Substitutions in a minibinder against osmotically inducible protein C

The target was osmotically inducible protein C from Bacteroidota.

Target sequence: MNYTVSGNIIAHQQATFTSKQTNVSFGIKRDQNYLPNPAELLLGAFAACCLKNIERFSDTLKFNYEDARIEVLGERQERPTKLVAIQYTIHIKSEDASLNVKLLHKNLQKFGTIYNTLKETCNISGEIKLID

Starting binder sequence: SPGRDISPGERERLERAIAEYFRKVLPPDDDNEAFIRDFSSAILDEVLKAGDVAEMSSADIKEALSASEELAFSDEAAKDIADALRAAIERERQ

Co-folded model of the target and the binder:
Amino acid sequence: MNYTVSGNIIAHQQATFTSKQTNVSFGIKRDQNYLPNPAELLLGAFAACCLKNIERFSDTLKFNYEDARIEVLGERQERPTKLVAIQYTIHIKSEDASLNVKLLHKNLQKFGTIYNTLKETCNISGEIKLID
Amino acid sequence: SPGRDISPGERERLERAIAEYFRKVLPPDDDNEAFIRDFSSAILDEVLKAGDVAEMSSADIKEALSASEELAFSDEAAKDIADALRAAIERERQ
């Protein structure tokens, strides 16, 4: 099973990558600080991995929730340049008494292609909180 | 260690039974298939820790899943998974 994306850059102007029917622009110039850079796109993939897993677990573990929000921070090492730590906070809005956030968090840390890939090179830490 | 003597073929059949249950629950896509295979394997591991799966009733399997310290289940999810496993075990005896 393979994943594919394509990308294009117009020199000194703009850059995009395409996945399925979606184009994503990213920053390549100083005046494009309003666009994500490649590190932020990687953190976005991590965030999406976490949120998709919350949705999957709501179906497979049968709990209800209204929404989930995630914030992700990545720490960079300078020599060699790479990400070395990822910290996240997930807020889940749910009135379901059967939802066990501690165990949901254990499940989330075990499953997910992006999570499992990044934990081989990064210290990953985070928490899940319930909100009203 | 009780519950240790399960053949690779029997393990694969039981994993497939759990996976087939989840294929009814989740939309088809390649990322969900990877998740389903990994999750089904982990679930079977939790059941096998509790004892000899051939000797466990559906209620025994549900209890093992509800007692898991590694995975979380609602009562409904644990029951549905236990029923799928028990049905697969019964088909093998026939």
């Amino acid at each position: 099973m393979n994943y594919t994306v394509s990308g294009n850059i117009i020199a000194h102007q703009q850059a995009t990558f395409t996945s399925k029917q979606t184009n994503v622009s990213f920053g390549i110039k100083r005046d494009q600080n309003y666009l994500p850079n490649p590190a932020e796109l990687l953190l976005g993939a991590f965030a999406a991995c976490c949120l998709k897993n919350i949705e999957r677990f709501s179906d497979t573990l049968k709990f209800n929730y209204e929404d989930a929000r995630i914030e992700v921070l990545g720490e960079r090492q300078e020599r060699p340049t790479k990400l070395v730590a990822i910290q996240y906070t997930i807020h889940i809005k749910s009135e379901d008494a059967s939802l066990n956030v501690k165990l949901l968090h254990k499940n989330l840390q075990k499953f997910g292609t992006i999570y499992n890939t990044l934990k081989e090179t990064c210290n990953i830490s985070g928490e899940i909180k319930l909100i009203d | 260690s009780p519950g240790r003597d399960i053949s690779p073929g029997e393990r694969e059949r039981l994993e497939r039974a759990i996976a087939e249950y989840f294929r009814k629950v989740l939309p088809p896509d390649d990322d969900n298939e990877a998740f389903i295979r990994d999750f089904s394997s982990a679930i079977l591991d939790e059941v096998l820790k509790a004892g000899d799966v051939a000797e466990m009733s559906s209620a025994d399997i549900k209890e093992a899943l509800s007692a898991s310290e590694e995975l979380a289940f609602s009562d409904e999810a644990a029951k549905d998974i236990a029923d799928a496993l028990r049905a697969a075990i019964e088909r093998e005896r026939q």

All structures and effects on binding described here came from computation, not from experiment.

1. The first design made D30P in a binder loop, where the aspartate lay against target M1. The substitution seemed neutral for predicted binding. Proline kept the M1 contact, and neighboring binder D31 gained a backbone hydrogen bond to target R56, so the carboxylate at 30 was probably dispensable. The starting binder remained the parent sequence.

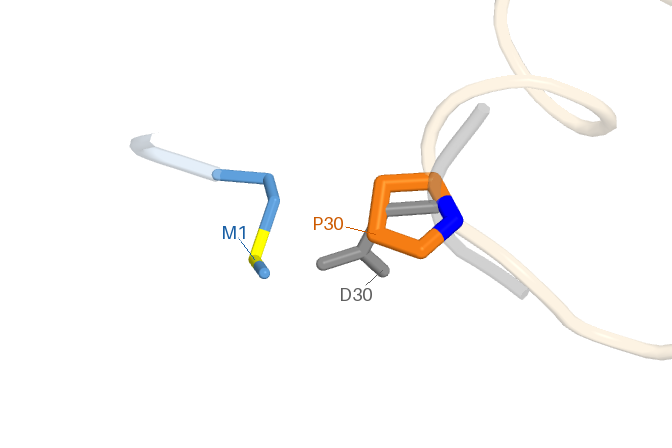
D30P beside target M1, with the old side chain in gray, the new one in orange and the target in blue. In every panel, a dashed line is a polar contact in that particular model; the text counts only contacts that most of the models share.

2. F35A+F39G+E70D changed two phenylalanines on binder helix 2 and a loop glutamate. F35 had touched target R56, F57 and F111, F39 had touched target F57, T60, L61 and F111, and E70 had formed a salt bridge with target K110. The predicted consequence for complex formation was a large loss, and the design was dropped. No reliable pose emerged. Removing both rings plausibly emptied the hydrophobic center of the interface, although the substitutions could not be judged separately.

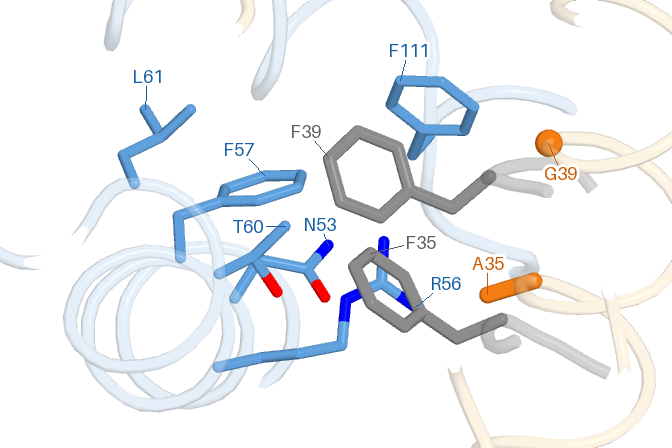
F35A+F39G with target N53, R56, F57, T60, L61 and F111.

3. F22I replaced a helix 1 phenylalanine that rested on target T60. Once it was made, the modelled interaction stayed about level with the parent sequence, which was retained. Isoleucine only grazed T60, and binder V25 left target D59, while binder D31 gained contacts with target Y3 and R56. These shifts may have offset one another.

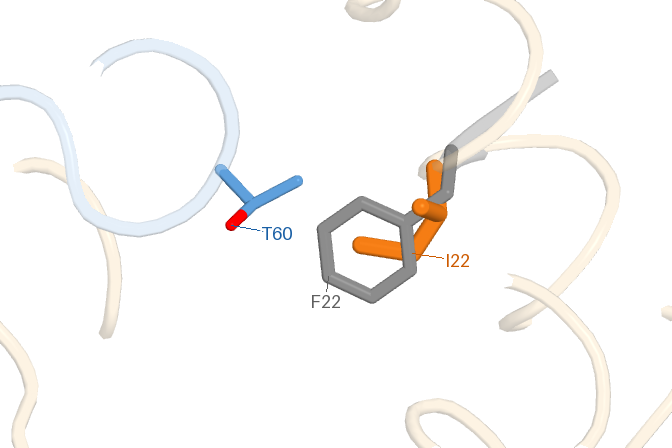
F22I next to target T60.

4. In R23S+F39L+E90A, neither R23 on binder helix 1 nor E90 on helix 4 had any lasting contact with the target, whereas F39 sat against target F57, T60, L61 and F111. The net result was improved predicted binding, and this became the parent sequence. Leucine touched only T60 and F111, and S23 and A90 stayed clear of the target. A better fit at 39 was the likeliest explanation, but this design alone could not establish it.

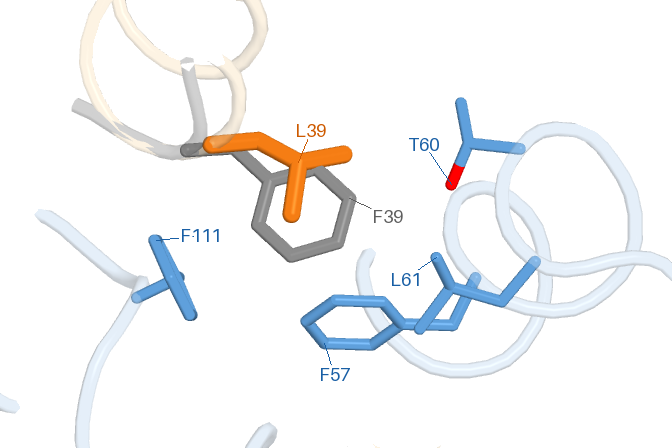
F39L among target F57, T60, L61 and F111.

5. F22Q+F35E+E70W altered the binder residues that met target T60 (F22), target R56, F57 and F111 (F35), and target K106 and K110 (E70). The mutant's predicted binding was greatly diminished, and it was discarded. It could not be placed on the target with confidence. Putting a charge against aromatic rings, making position 22 polar and giving up the lysine salt bridges could each have contributed.

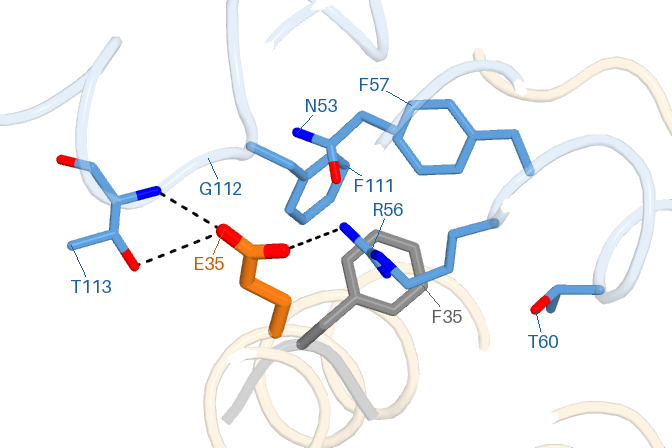
F35E with surrounding target residues, including N53, R56, F57 and F111.

6. D31Y replaced a binder loop aspartate that hydrogen-bonded to target Y3 and formed salt bridges with target K52 and R56. When it was introduced, the modelled complex was weaker, so the parent sequence stood. Tyrosine lay against the same residues without those polar bonds, and binder V25 lost touch with target T60. Packing apparently could not replace a negative charge at this basic patch.

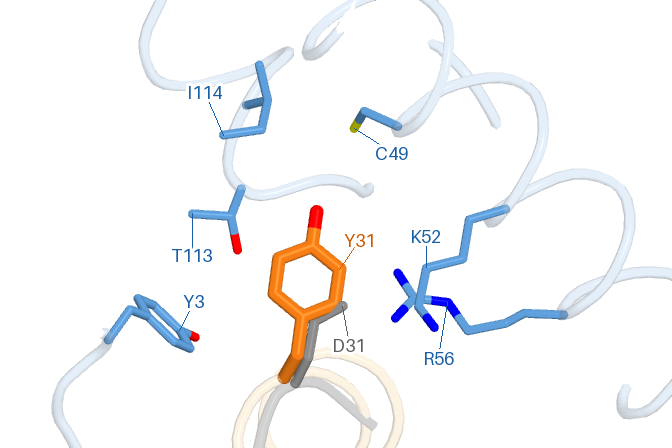
D31Y with nearby target residues, including Y3, K52 and R56.

7. A77D changed a helix 4 alanine tucked against target L61 and K62. It appeared to hurt predicted binding badly and was not kept. The aspartate did form a salt bridge with K62, but binder F73 came off target L61, and binder S74 lost its backbone-to-backbone hydrogen bond to that residue. The larger, charged side chain probably disrupted a close fit that was worth more than the new ion pair.

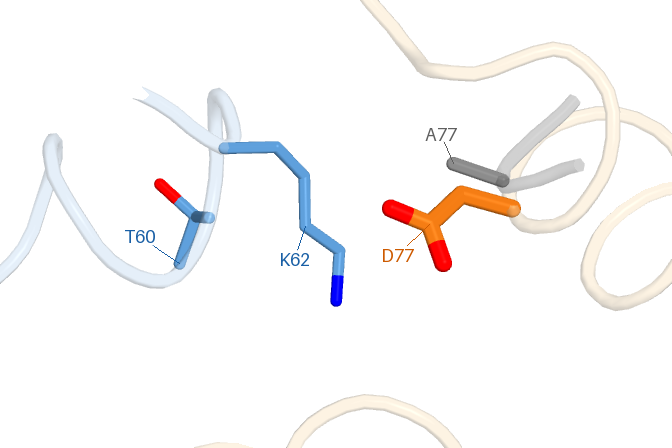
A77D near target T60 and K62, with the old binder superimposed on the new pose.

8. L39S exchanged the helix 2 leucine that contacted target T60 and F111. The computed effect on complex formation was a large loss, and leucine stayed. There was no dependable pose to inspect, but a small polar serine presumably left this largely nonpolar surface uncovered.

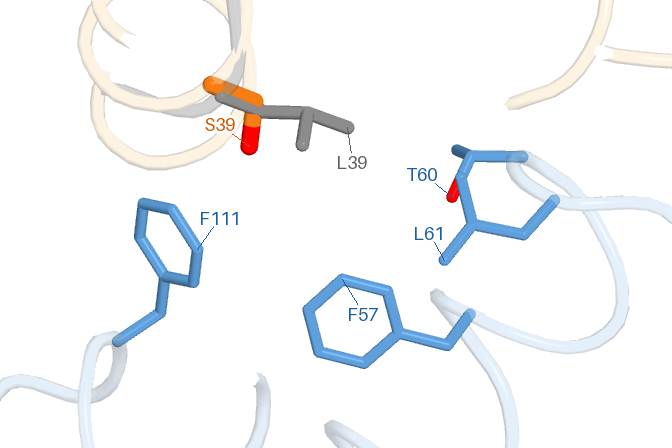
L39S with target F57, T60, L61 and F111.

9. L39V put valine in place of the same leucine, against target T60 and F111. With this substitution made, the predicted interaction was undermined, though less than with serine, and the parent sequence was unchanged. Valine reached F111 but not T60. Binder D38 also lost target F111, and binder S74 lost its backbone pairing with target L61. Being hydrophobic seemed insufficient without leucine's reach.

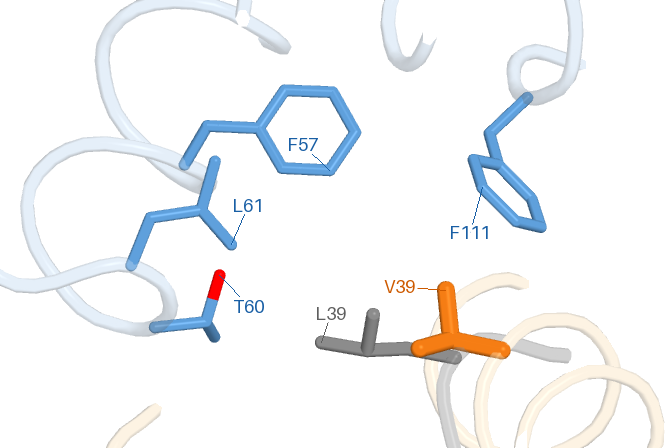
L39V with target F57, T60, L61 and F111.

10. D31I replaced the loop aspartate that bonded to target Y3, K52 and R56. The upshot was much poorer predicted binding, so aspartate was retained. Isoleucine found no stable contact, binder V25 and L26 lost packing on the target, and binder D30 ended up near the like charge of target D59. This suggested that D31 positioned the whole loop as well as pairing with the basic residues.

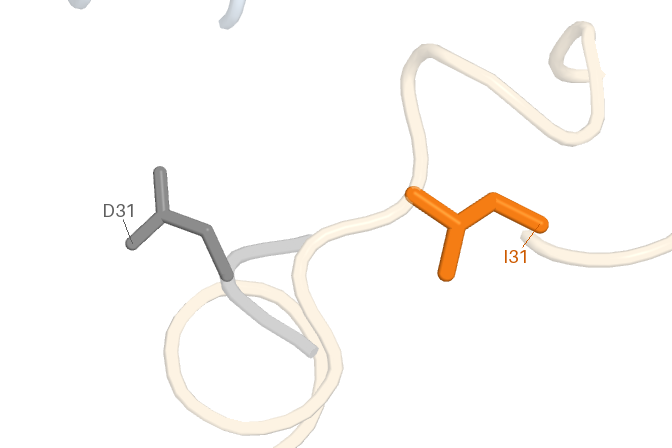
D31I with the old binder superimposed on the new pose and no target residue near enough to draw.

11. A72Y changed an alanine in the loop before binder helix 4 that touched only target L103. The mutant showed enhanced predicted binding and became the parent sequence. Tyrosine spread across target F63, L99, N100, L103 and L104 and made a backbone hydrogen bond to target N107, while binder L71 gained contact with target K110. The ring probably filled a mostly hydrophobic site that a methyl group had left open.

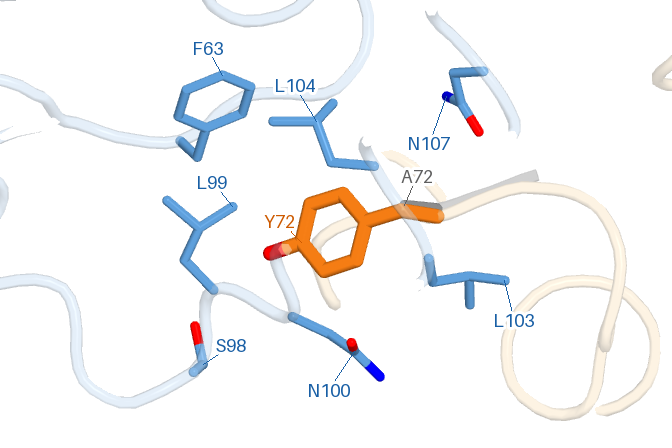
A72Y among target F63, S98, L99, N100, L103, L104 and N107.

12. Y72Q+S74I+A77F changed that tyrosine, set against target F63 and the leucines, together with binder S74, which hydrogen-bonded to the backbone of target L61 and K62, and binder A77, which lay against both. When these were introduced, the complex was predicted to be far weaker, and none was kept. No trustworthy pose was found. The lost ring, the lost serine hydroxyl and crowding at 77 were all plausible causes.

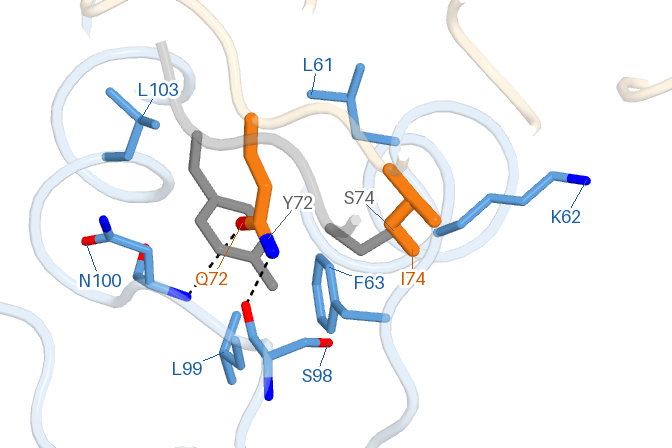
Y72Q+S74I with target residues including L61, K62, F63, L99 and L103.

13. L71Q replaced a binder loop leucine lying on target K110 and F111. It seemed to hurt binding in the prediction and was set aside. Glutamine left both residues and merely brushed target L103 and N107. Salt bridges appeared from binder D29 to target K52 and from binder E70 to target K106, but they apparently did not make up for the lost nonpolar contact.

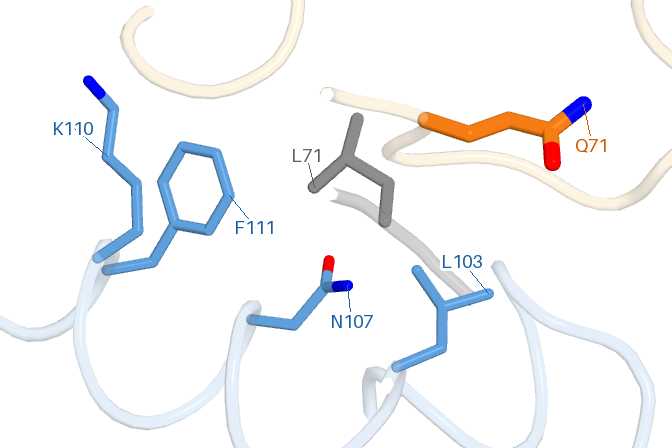
L71Q with target L103, N107, K110 and F111.

14. A90E restored the original glutamate on helix 4, where alanine had no persistent target contact. It made essentially no difference to computed complex formation, and the parent sequence kept alanine. Glutamate did not engage the target either, which suggested that E90A had been a passenger in design 4.

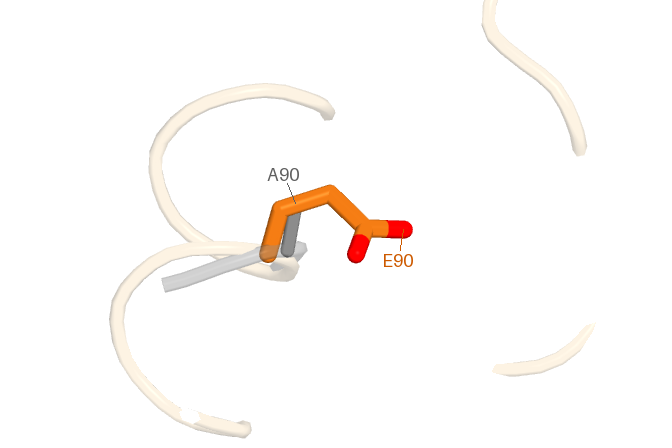
A90E, with no target residue close enough to be shown.

15. F22L replaced the helix 1 phenylalanine on target T60. Once it was made, the predicted interaction was strengthened, and the substitution joined the parent sequence. Leucine held the T60 contact that isoleucine had nearly lost. Binder P27, D29 and L71 gained contacts with target D59, K52 and N107, respectively, while binder V25 and D30 gave up target D59 and M1. Leucine's shape may have let the helix and the following loop settle better, although its own contact did not explain the gain.

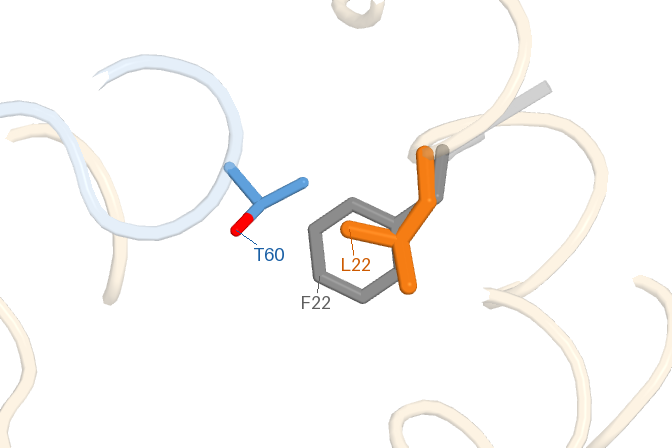
F22L next to target T60.

16. F35S removed the helix 2 ring that nestled among target N53, R56, F57 and F111. The result was far poorer predicted binding, and phenylalanine stayed. Serine touched and hydrogen-bonded to R56 but reached none of the others, and binder L39 slipped off target T60. A hydrogen bond was apparently a poor trade for aromatic packing, consistent with designs 2 and 5, which also lacked this ring.

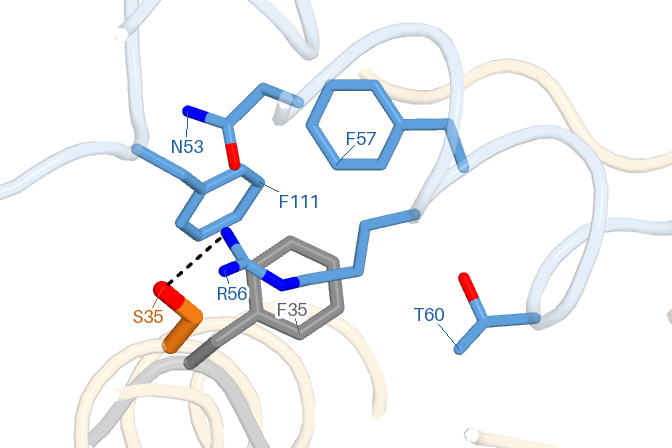
F35S with target N53, R56, F57, T60 and F111.

17. L39F put the original phenylalanine back in place of the leucine on target T60 and F111. When it was introduced, the modelled complex was much weaker, so leucine was kept. The ring touched target L61 and F111 but not T60, and binder Y72 shifted from target F63 to L61. This supported F39L as the useful part of design 4. The ring may have cost more here because it also disturbed the tyrosine acquired since then.

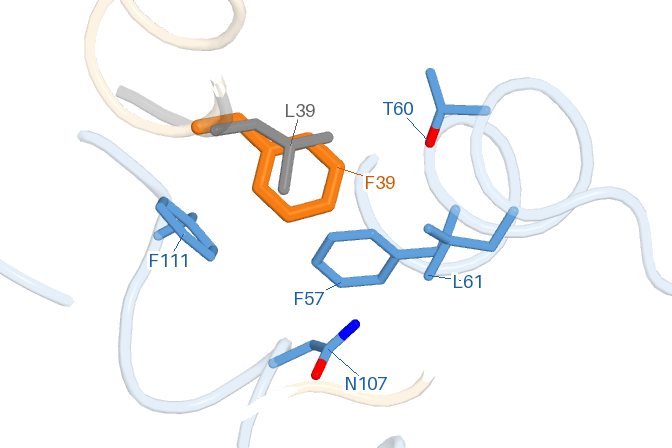
L39F with target F57, T60, L61, N107 and F111.

The best design was design 15, which carried F22L+R23S+F39L+A72Y+E90A. Its interface was modelled with confidence, and its predicted binding was far better than that of the starting binder.

Final binder sequence: SPGRDISPGERERLERAIAEYLSKVLPPDDDNEAFIRDLSSAILDEVLKAGDVAEMSSADIKEALSASEELYFSDEAAKDIADALRAAIARERQ

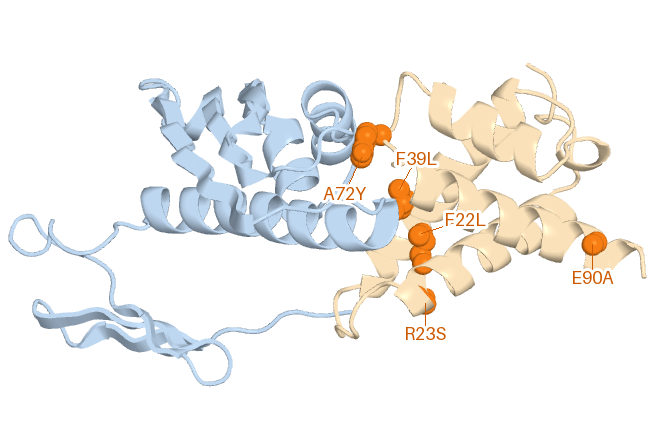
The whole final complex, with the target in pale blue, the binder in pale orange and the side chains that differ from the start as orange spheres.

The predictions favored a binder that covered target F57, T60 and F111 with well-fitted hydrophobic side chains: phenylalanine at binder position 35 and leucines at 22, 39 and 71. Shape seemed to matter more than bulk, since leucine outperformed both phenylalanine and a beta-branched residue at 22 and at 39. Added bulk was rewarded at binder position 72, where tyrosine reached the site lined by target F63, L99, L103 and L104.

Around this center, the predictions favored aspartate at binder position 31, facing target Y3, K52 and R56, and a small alanine at 77, where binder S74 could pair with the backbone of target L61. Binder Y21, E76 and D80 also bonded to target K62 but were never varied, while positions 30 and 90 tolerated the substitutions tried. The changes predicted to be worth avoiding were polar residues at binder positions 35, 39 and 71, bulky uncharged residues at 31, and aspartate at 77, even when they brought a new hydrogen bond or salt bridge.